# Fitting a minibinder to the strands of a BppU baseplate protein

The surface this binder covers is a set of β-strands and nearby loops, where small valines sit among charged and polar side chains. It belongs to a BppU family phage baseplate upper protein from Bacillus.

Target sequence: MTNQLFKNGVLPFVVDAYDQSVYDSKIVFSTQDIGTAKLVFQMRKDGVPLPLSAVDGKFVLSFNNGSKNVRNITLIDKVEGIAEYVLDNDEIKLYGKVQASLNLYYRNGQALSVHEFTFEIDRNLIDQEHCPGSGILY

Starting minibinder, 91 residues: SKDYLLELEVSKDGKKKIFNFYIPIAEGLSDEEILRKIGKSVREARKIAEKILKERPEFSKATLTIFEVKDGKAIIKETGDVNDEKFKKLQ

Co-folded model of the target and the binder:
Amino acid sequence: MTNQLFKNGVLPFVVDAYDQSVYDSKIVFSTQDIGTAKLVFQMRKDGVPLPLSAVDGKFVLSFNNGSKNVRNITLIDKVEGIAEYVLDNDEIKLYGKVQASLNLYYRNGQALSVHEFTFEIDRNLIDQEHCPGSGILY
Amino acid sequence: SKDYLLELEVSKDGKKKIFNFYIPIAEGLSDEEILRKIGKSVREARKIAEKILKERPEFSKATLTIFEVKDGKAIIKETGDVNDEKFKKLQ
């Protein structure tokens, strides 16, 4: 069986301090990265990995077409502070600059941190035969 | 029940900075409890906006948007300047 290789965009976050800057991650996916465009969140606090056992996260994506999604993240390694998000099929088609926000909070609802960054989805010009400029591919 | 998302945008002359505040609504909360949670987040966001506008002259405008989160989508419920009466009434 052929395994699908992920394109990993790795994002180290430090949970200690208020950070109001939009961080340009320089991560670039393609509209062809269907089911394989993975954002990996590496969360640290006080110089060590942030334990995720009592932490929840919401991932907010604002796309170039004005739409906004709020998604759950997947906790991969609660001890090492690792979580991830794989863009779904409707999201990977929305090429352009994406503004994203990872919102961490405790299970009681108390806010923990907010991490804002940008990444990009590049248009695959070879597949752009039907609707140029729409921001959506078939 | 529905969750909420609060967005604060501070801006001037094309330069902007955006803050998102997720507001989870636990099952079984009364309408009064929900409004109190939203109001608390609005107060916190307005304090951040006030501090930024005072301390960073590269920003001069602050816009607040309340979204209702439904099926993974954020749907606008209220938007306007942070000093609009509709946001002051939530405090």

All structures and binding changes here are computed predictions, not measurements.

Binder strand 2 lies across target S101 and E116, while binder G72 and A74 make backbone hydrogen bonds along the target's K68–V70 strand. Each design makes substitutions in the running best, initially the starting binder, and they carry forward only if predicted binding improves.

## Strand 2 and the backbone pairing

So, the I18T/N20D variant versus the running best: predicted binding is about the same. T18 hydrogen-bonds to target Q99, which isoleucine only grazed. D20 hydrogen-bonds to target S101 but gives up a backbone bond to target E116. These changes may cancel, and neither substitution is kept.

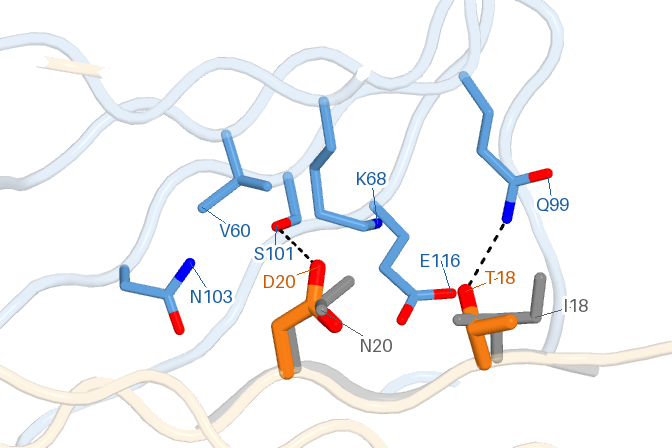
I18T and N20D near target Q99, S101 and E116, with old side chains gray, new ones orange and target residues blue. Dashes in these pictures mark polar contacts in a single prediction; the text goes by what most predictions agree on, which may be fewer bonds.

For F67I/K73Q, predicted binding is far weaker than for the running best. Binder F67 had rested against target K68, and K73 had hydrogen-bonded to target N69. The variant cannot be placed reliably, so its new contacts are unknown.

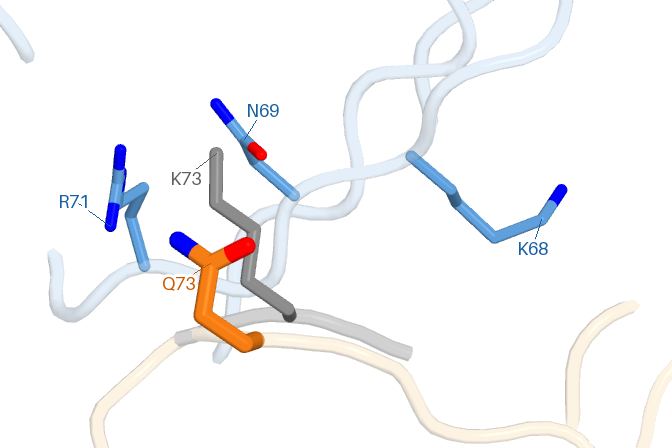
K73Q with target K68, N69 and R71.

It seems that E7N/K73V binds less strongly than the running best in the model. Neutral asparagine cannot reproduce E7's salt bridge to target K68, and valine's side chain cannot hydrogen-bond to target N69. Either loss could matter, though the binding arrangement is uncertain.

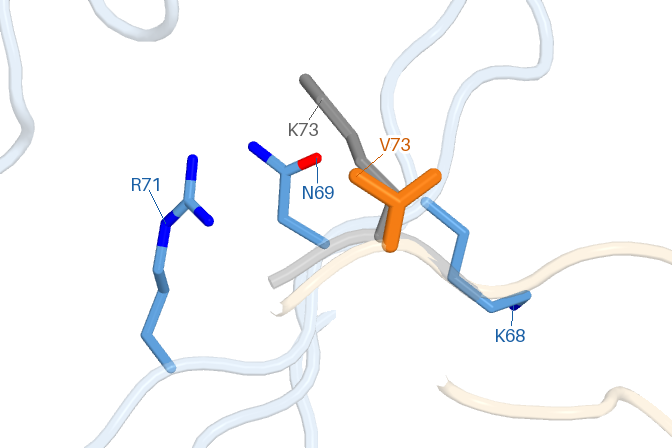
K73V with target K68, N69 and R71.

Now, when it comes to I18P/F19K/N20D/Y22F, predicted binding gets better. P18 rests on target Q99, and K19 meets target Y18 in place of a backbone bond to target E116. D20 hydrogen-bonds to target S101 and pairs with target K68, while F22 retains the ring's contact with target K58 and V70. The credit cannot be divided, and all four carry forward.

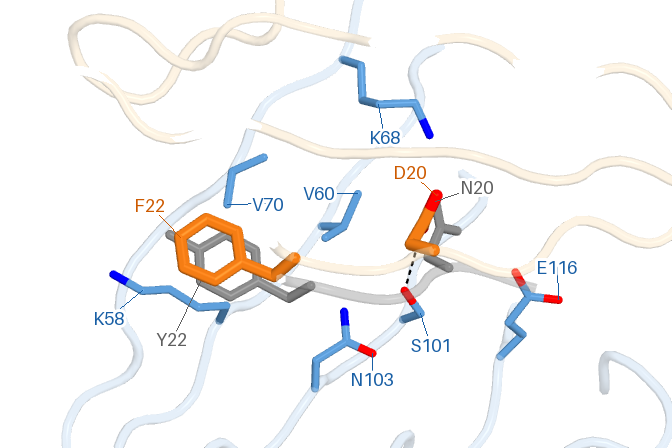
N20D and Y22F among target K58, K68, V70 and S101.

So, P18W/V82A versus the running best: the variant is predicted to bind tighter. Where proline met only target Q99, the broad tryptophan ring also covers target V22, E116 and T118. Binder K19 gains a salt bridge to target E116, as D20 loses its own to target K68. Binder position 82 has no lasting contact either way, so the ring is a plausible explanation, though untested alone. Both substitutions stay.

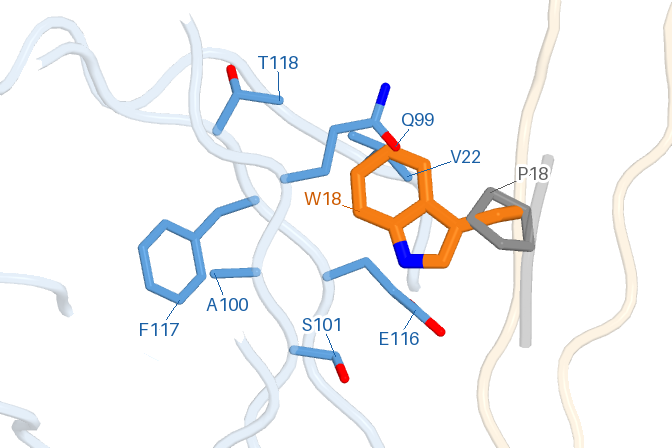
P18W with target V22, Q99, E116 and T118.

Assessed against the target, K16S/K19P/D20W/F22Y is predicted to bind far less strongly than the running best. P19 drops the salt bridge to target E116, and W20 trades the hydrogen bond to target S101 for bulk against target V60, K68 and their neighbors. S16 makes no lasting contact, and Y22 keeps most of the ring's packing. Proline may also distort the strand.

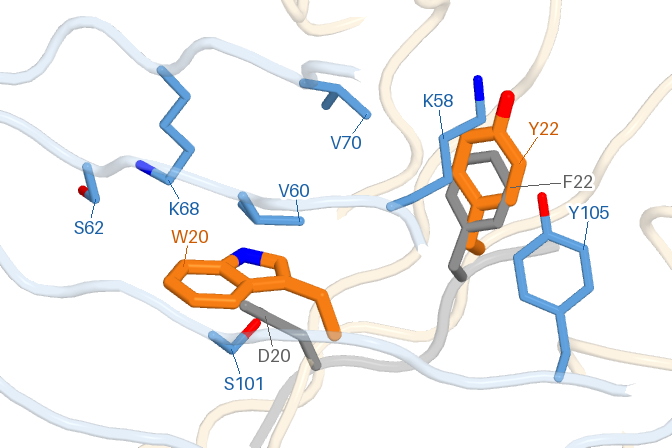
D20W and F22Y among target K58, V60, K68, S101 and Y105.

## Around target K68 and the binder's loop

It seems that E7K/G72S binds less strongly than the running best, by prediction. S72 preserves the backbone pairing with target V70 and adds a hydrogen bond there. K7, however, puts a positive charge beside target K68, where glutamate made a salt bridge. Repulsion probably outweighs the added bond.

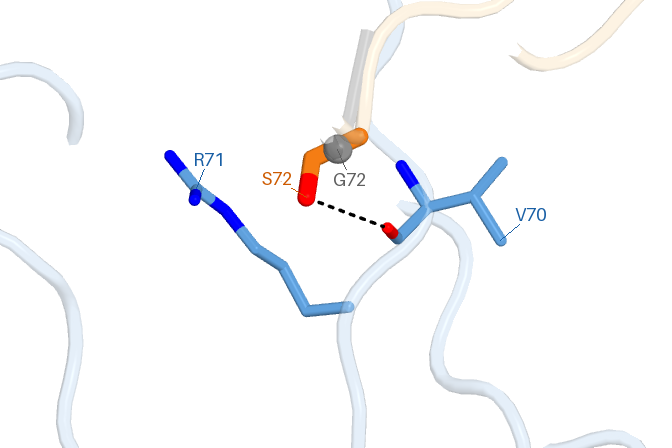
G72S beside target V70 and R71.

With L5F/E7R/D20T/F22M, modelled binding gets much worse. The design removes the acid paired with target K68 and the ring against target K58 and Y105, while altering the side chains facing target V60 and S101. No dependable complex emerges to show which matters most.

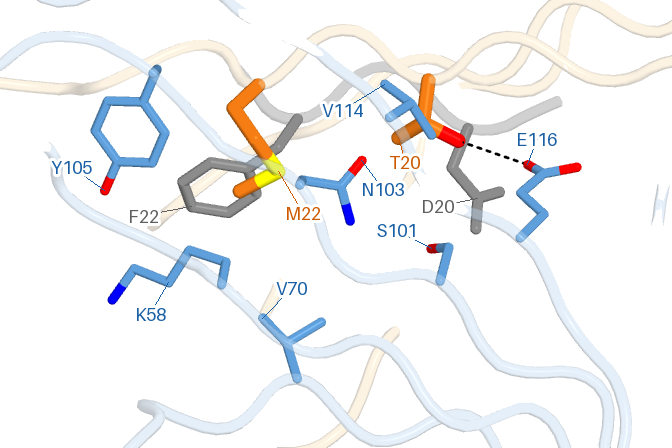
D20T and F22M with target K58, S101, N103 and Y105.

So, K16E/K17R/V69L/K73N versus the running best: predicted binding is weaker. Two formerly marginal positions engage, with E16 hydrogen-bonding to target Q99 and R17 reaching target E116 and the D19–Q20 backbone. L69 still meets target V70, but N73 loses the hydrogen bond to target N69, and binder F22 loses some packing. Those losses may outweigh the gains.

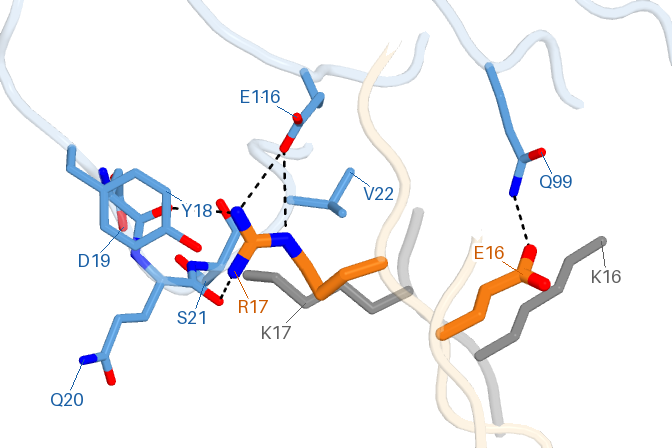
K16E and K17R near target D19, Q20, Q99 and E116.

For E7L/K17Y/G72N/K73I, computed binding falls far below that of the running best. The binder sits differently, with L7 on target K78, N72 on target Y106, I73 among target K45, L50 and L112, and Y17 unengaged. These contacts appear to be poor replacements for the salt bridge and hydrogen bonds along target K68–V70.

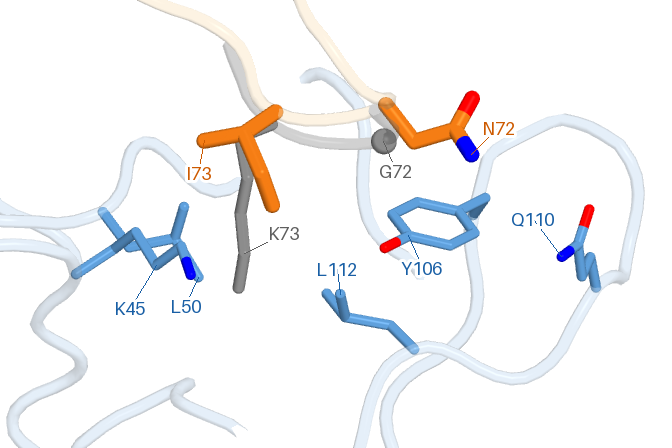
G72N and K73I near target K45, L50, Y106 and L112, with the old binder superimposed on the new pose.

## The helix and the loop

It seems that I48R/S60D binds more strongly than the running best in the model. Isoleucine on the binder's helix had no stable target contact, whereas the long, positive R48 forms a salt bridge with target D19. Binder position 60 stays out of contact. The bridge is the likelier cause, but the substitutions arrive together and both carry forward.

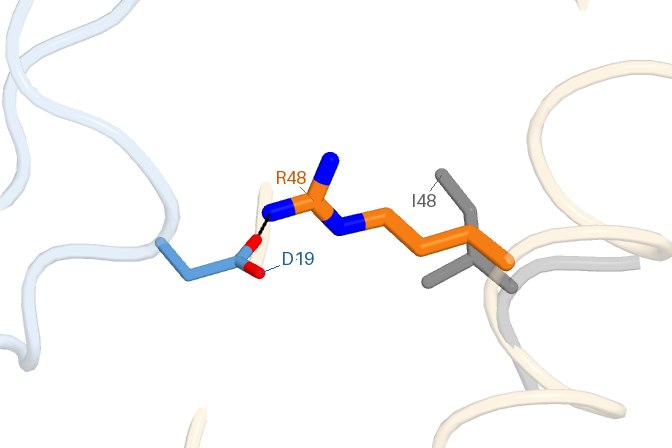
I48R beside target D19.

Now, when it comes to G72M/K73D, predicted binding gets much worse. G72 had paired with the backbone of target V70, and K73 had hydrogen-bonded to target N69. An acid might seem suited to nearby target R71, but no trustworthy placement results. The loop may favor glycine's backbone freedom.

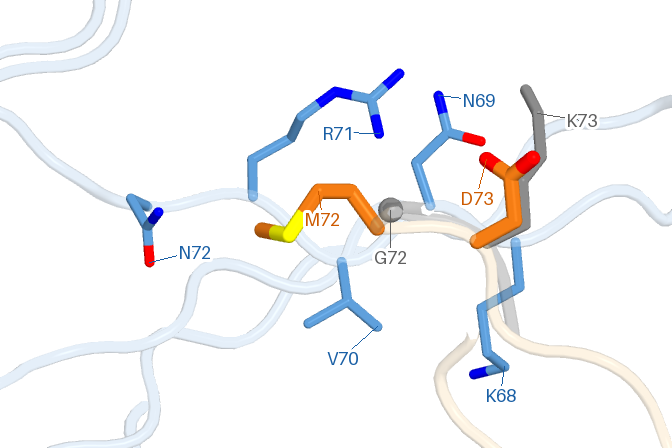
G72M and K73D with target N69, V70 and R71.

## The face around target S101 and E116

So, W18I/K19I/D20R/F22Y versus the running best: the variant is expected to bind far more weakly. I18 surrenders tryptophan's broad packing, and I19 loses the salt bridge to target E116. R20 takes over that bridge but lies near positive target K68. Y22 adds a backbone hydrogen bond to target Y105, apparently too little to compensate.

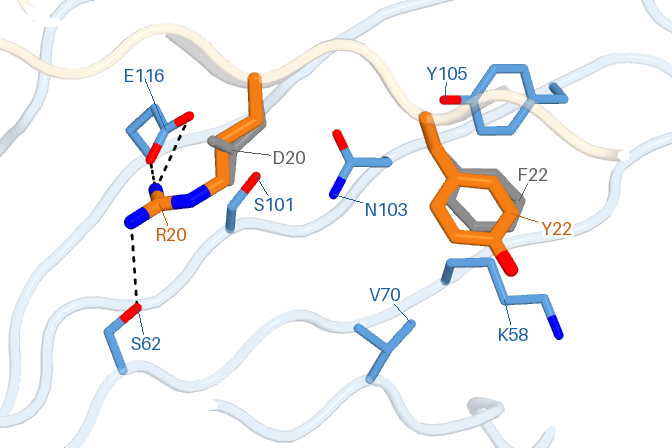
D20R and F22Y among target K58, S101, Y105 and E116.

Assessed for binding, D20E/P24L is predicted to be far weaker than the running best. Glutamate keeps the charge and adds just one carbon, yet the hydrogen bonds to target S101 and E116 vanish. L24 loses proline's contact with target Y105, and the binder shifts. Length may matter as well as charge at binder position 20.

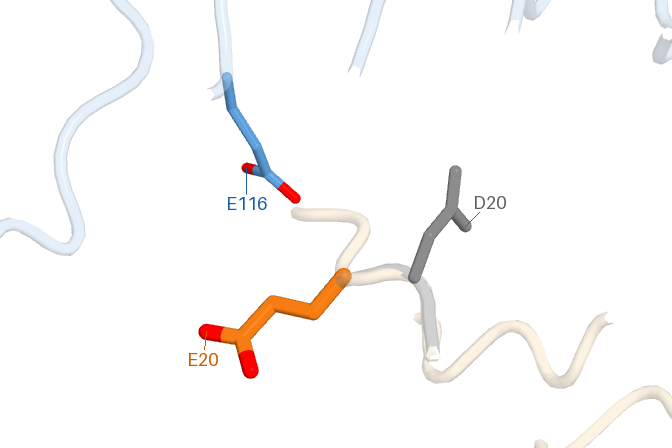
D20E near target E116, with the old binder superimposed on the new pose.

It seems that E7D/K19E/F22W/R48F binds far less strongly than the running best, as modelled. D7 still pairs with target K68, and W22 still meets target K58 and Y105. But E19 now faces a like charge in target E116, and F48 loses the bridge to target D19, suggesting an electrostatic penalty.

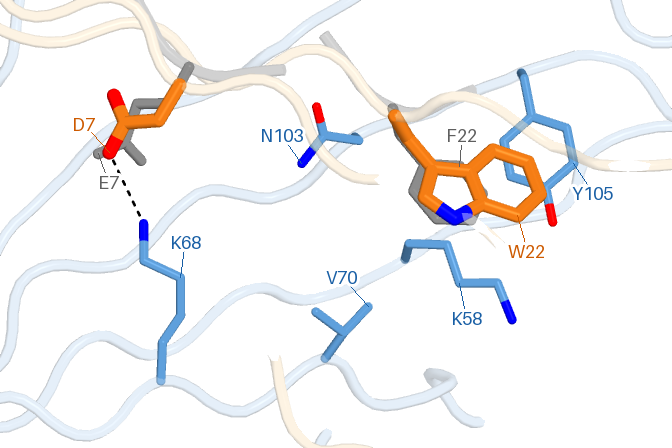
E7D and F22W with target K58, K68 and Y105.

With D20I/K73R, predicted binding gets much worse. Nonpolar I20 loses aspartate's hydrogen bonds to target S101 and E116. R73 exchanges the bond to target N69 for a salt bridge to target D90, while remaining near positive target R71. The new bridge seemingly cannot repay those losses.

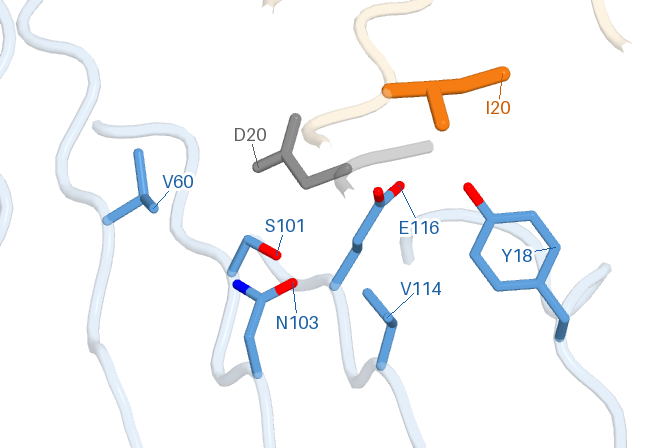
D20I among target V60, S101, V114 and E116.

## Along target K68 to R71

So, V69Y/G72N versus the running best: computed binding is far weaker. Both original binder residues met target V70, valine by packing and glycine through its backbone. Larger side chains may crowd this spot, though the complex is too uncertain to tell.

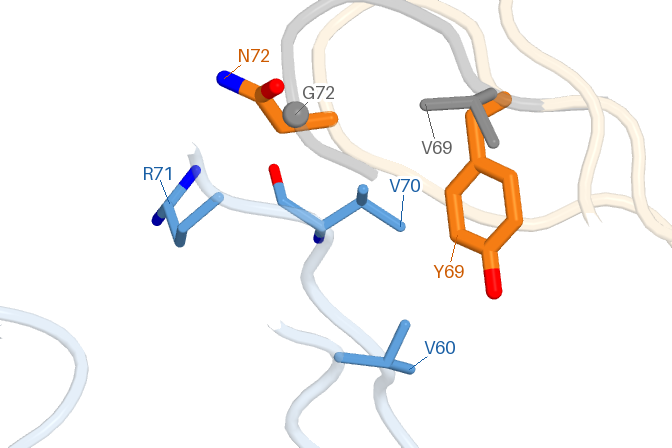
V69Y and G72N with target V60, V70 and R71.

For K73F/A74T, predicted binding is again far below the running best. Phenylalanine cannot supply lysine's hydrogen bond to target N69, and threonine adds a branch where alanine lay against target K68. Without a credible bound structure, the cause stays open.

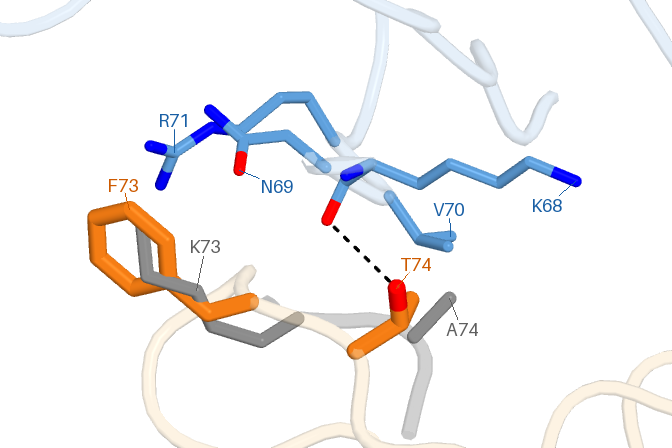
K73F and A74T along target K68, N69, V70 and R71.

It seems that R48H/A74M binds much less strongly than the running best, by prediction. H48 loses the bridge to target D19. M74 spreads across target K68, N69 and V70 but lacks alanine's backbone pairing. The binder shifts and its W18 loses packing, suggesting that the disruption spreads.

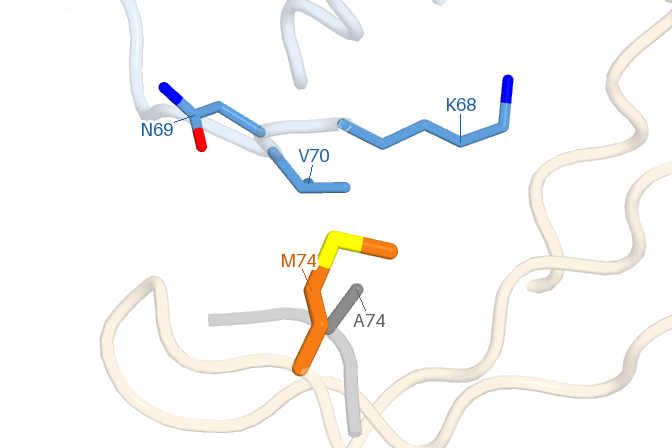
A74M beside target K68, N69 and V70, with the old binder superimposed on the new pose.

## The whole interface

The best design carries I18W/F19K/N20D/Y22F/I48R/S60D/V82A. It is predicted to bind far better than the start, with a confidently modelled interface.

Final sequence: SKDYLLELEVSKDGKKKWKDFFIPIAEGLSDEEILRKIGKSVREARKRAEKILKERPEFDKATLTIFEVKDGKAIIKETGDANDEKFKKLQ

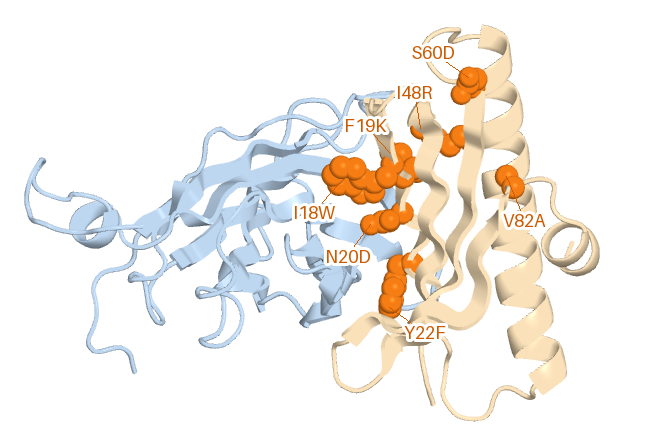
The final complex, with the target pale blue, the binder pale orange and side chains that differ from the start as orange spheres.

Because substitutions always come in groups, preferences at single positions are inferences. On binder strand 2, the predictions favor a broad aromatic at 18 over target V22 and Q99, a positive residue at 19 for target E116, a short polar residue at 20 for target S101, and a phenyl ring at 22 against target K58 and Y105. They also favor an acid at binder position 7 for target K68 and arginine at 48 for target D19.

Along the target's K68–V70 strand, they favor keeping binder F67 and V69 for packing, small G72 and A74 for backbone pairing, and K73 for its hydrogen bond. They disfavor like charges facing target K68 or E116, longer or nonpolar side chains at binder position 20, and added bulk where the two backbones meet.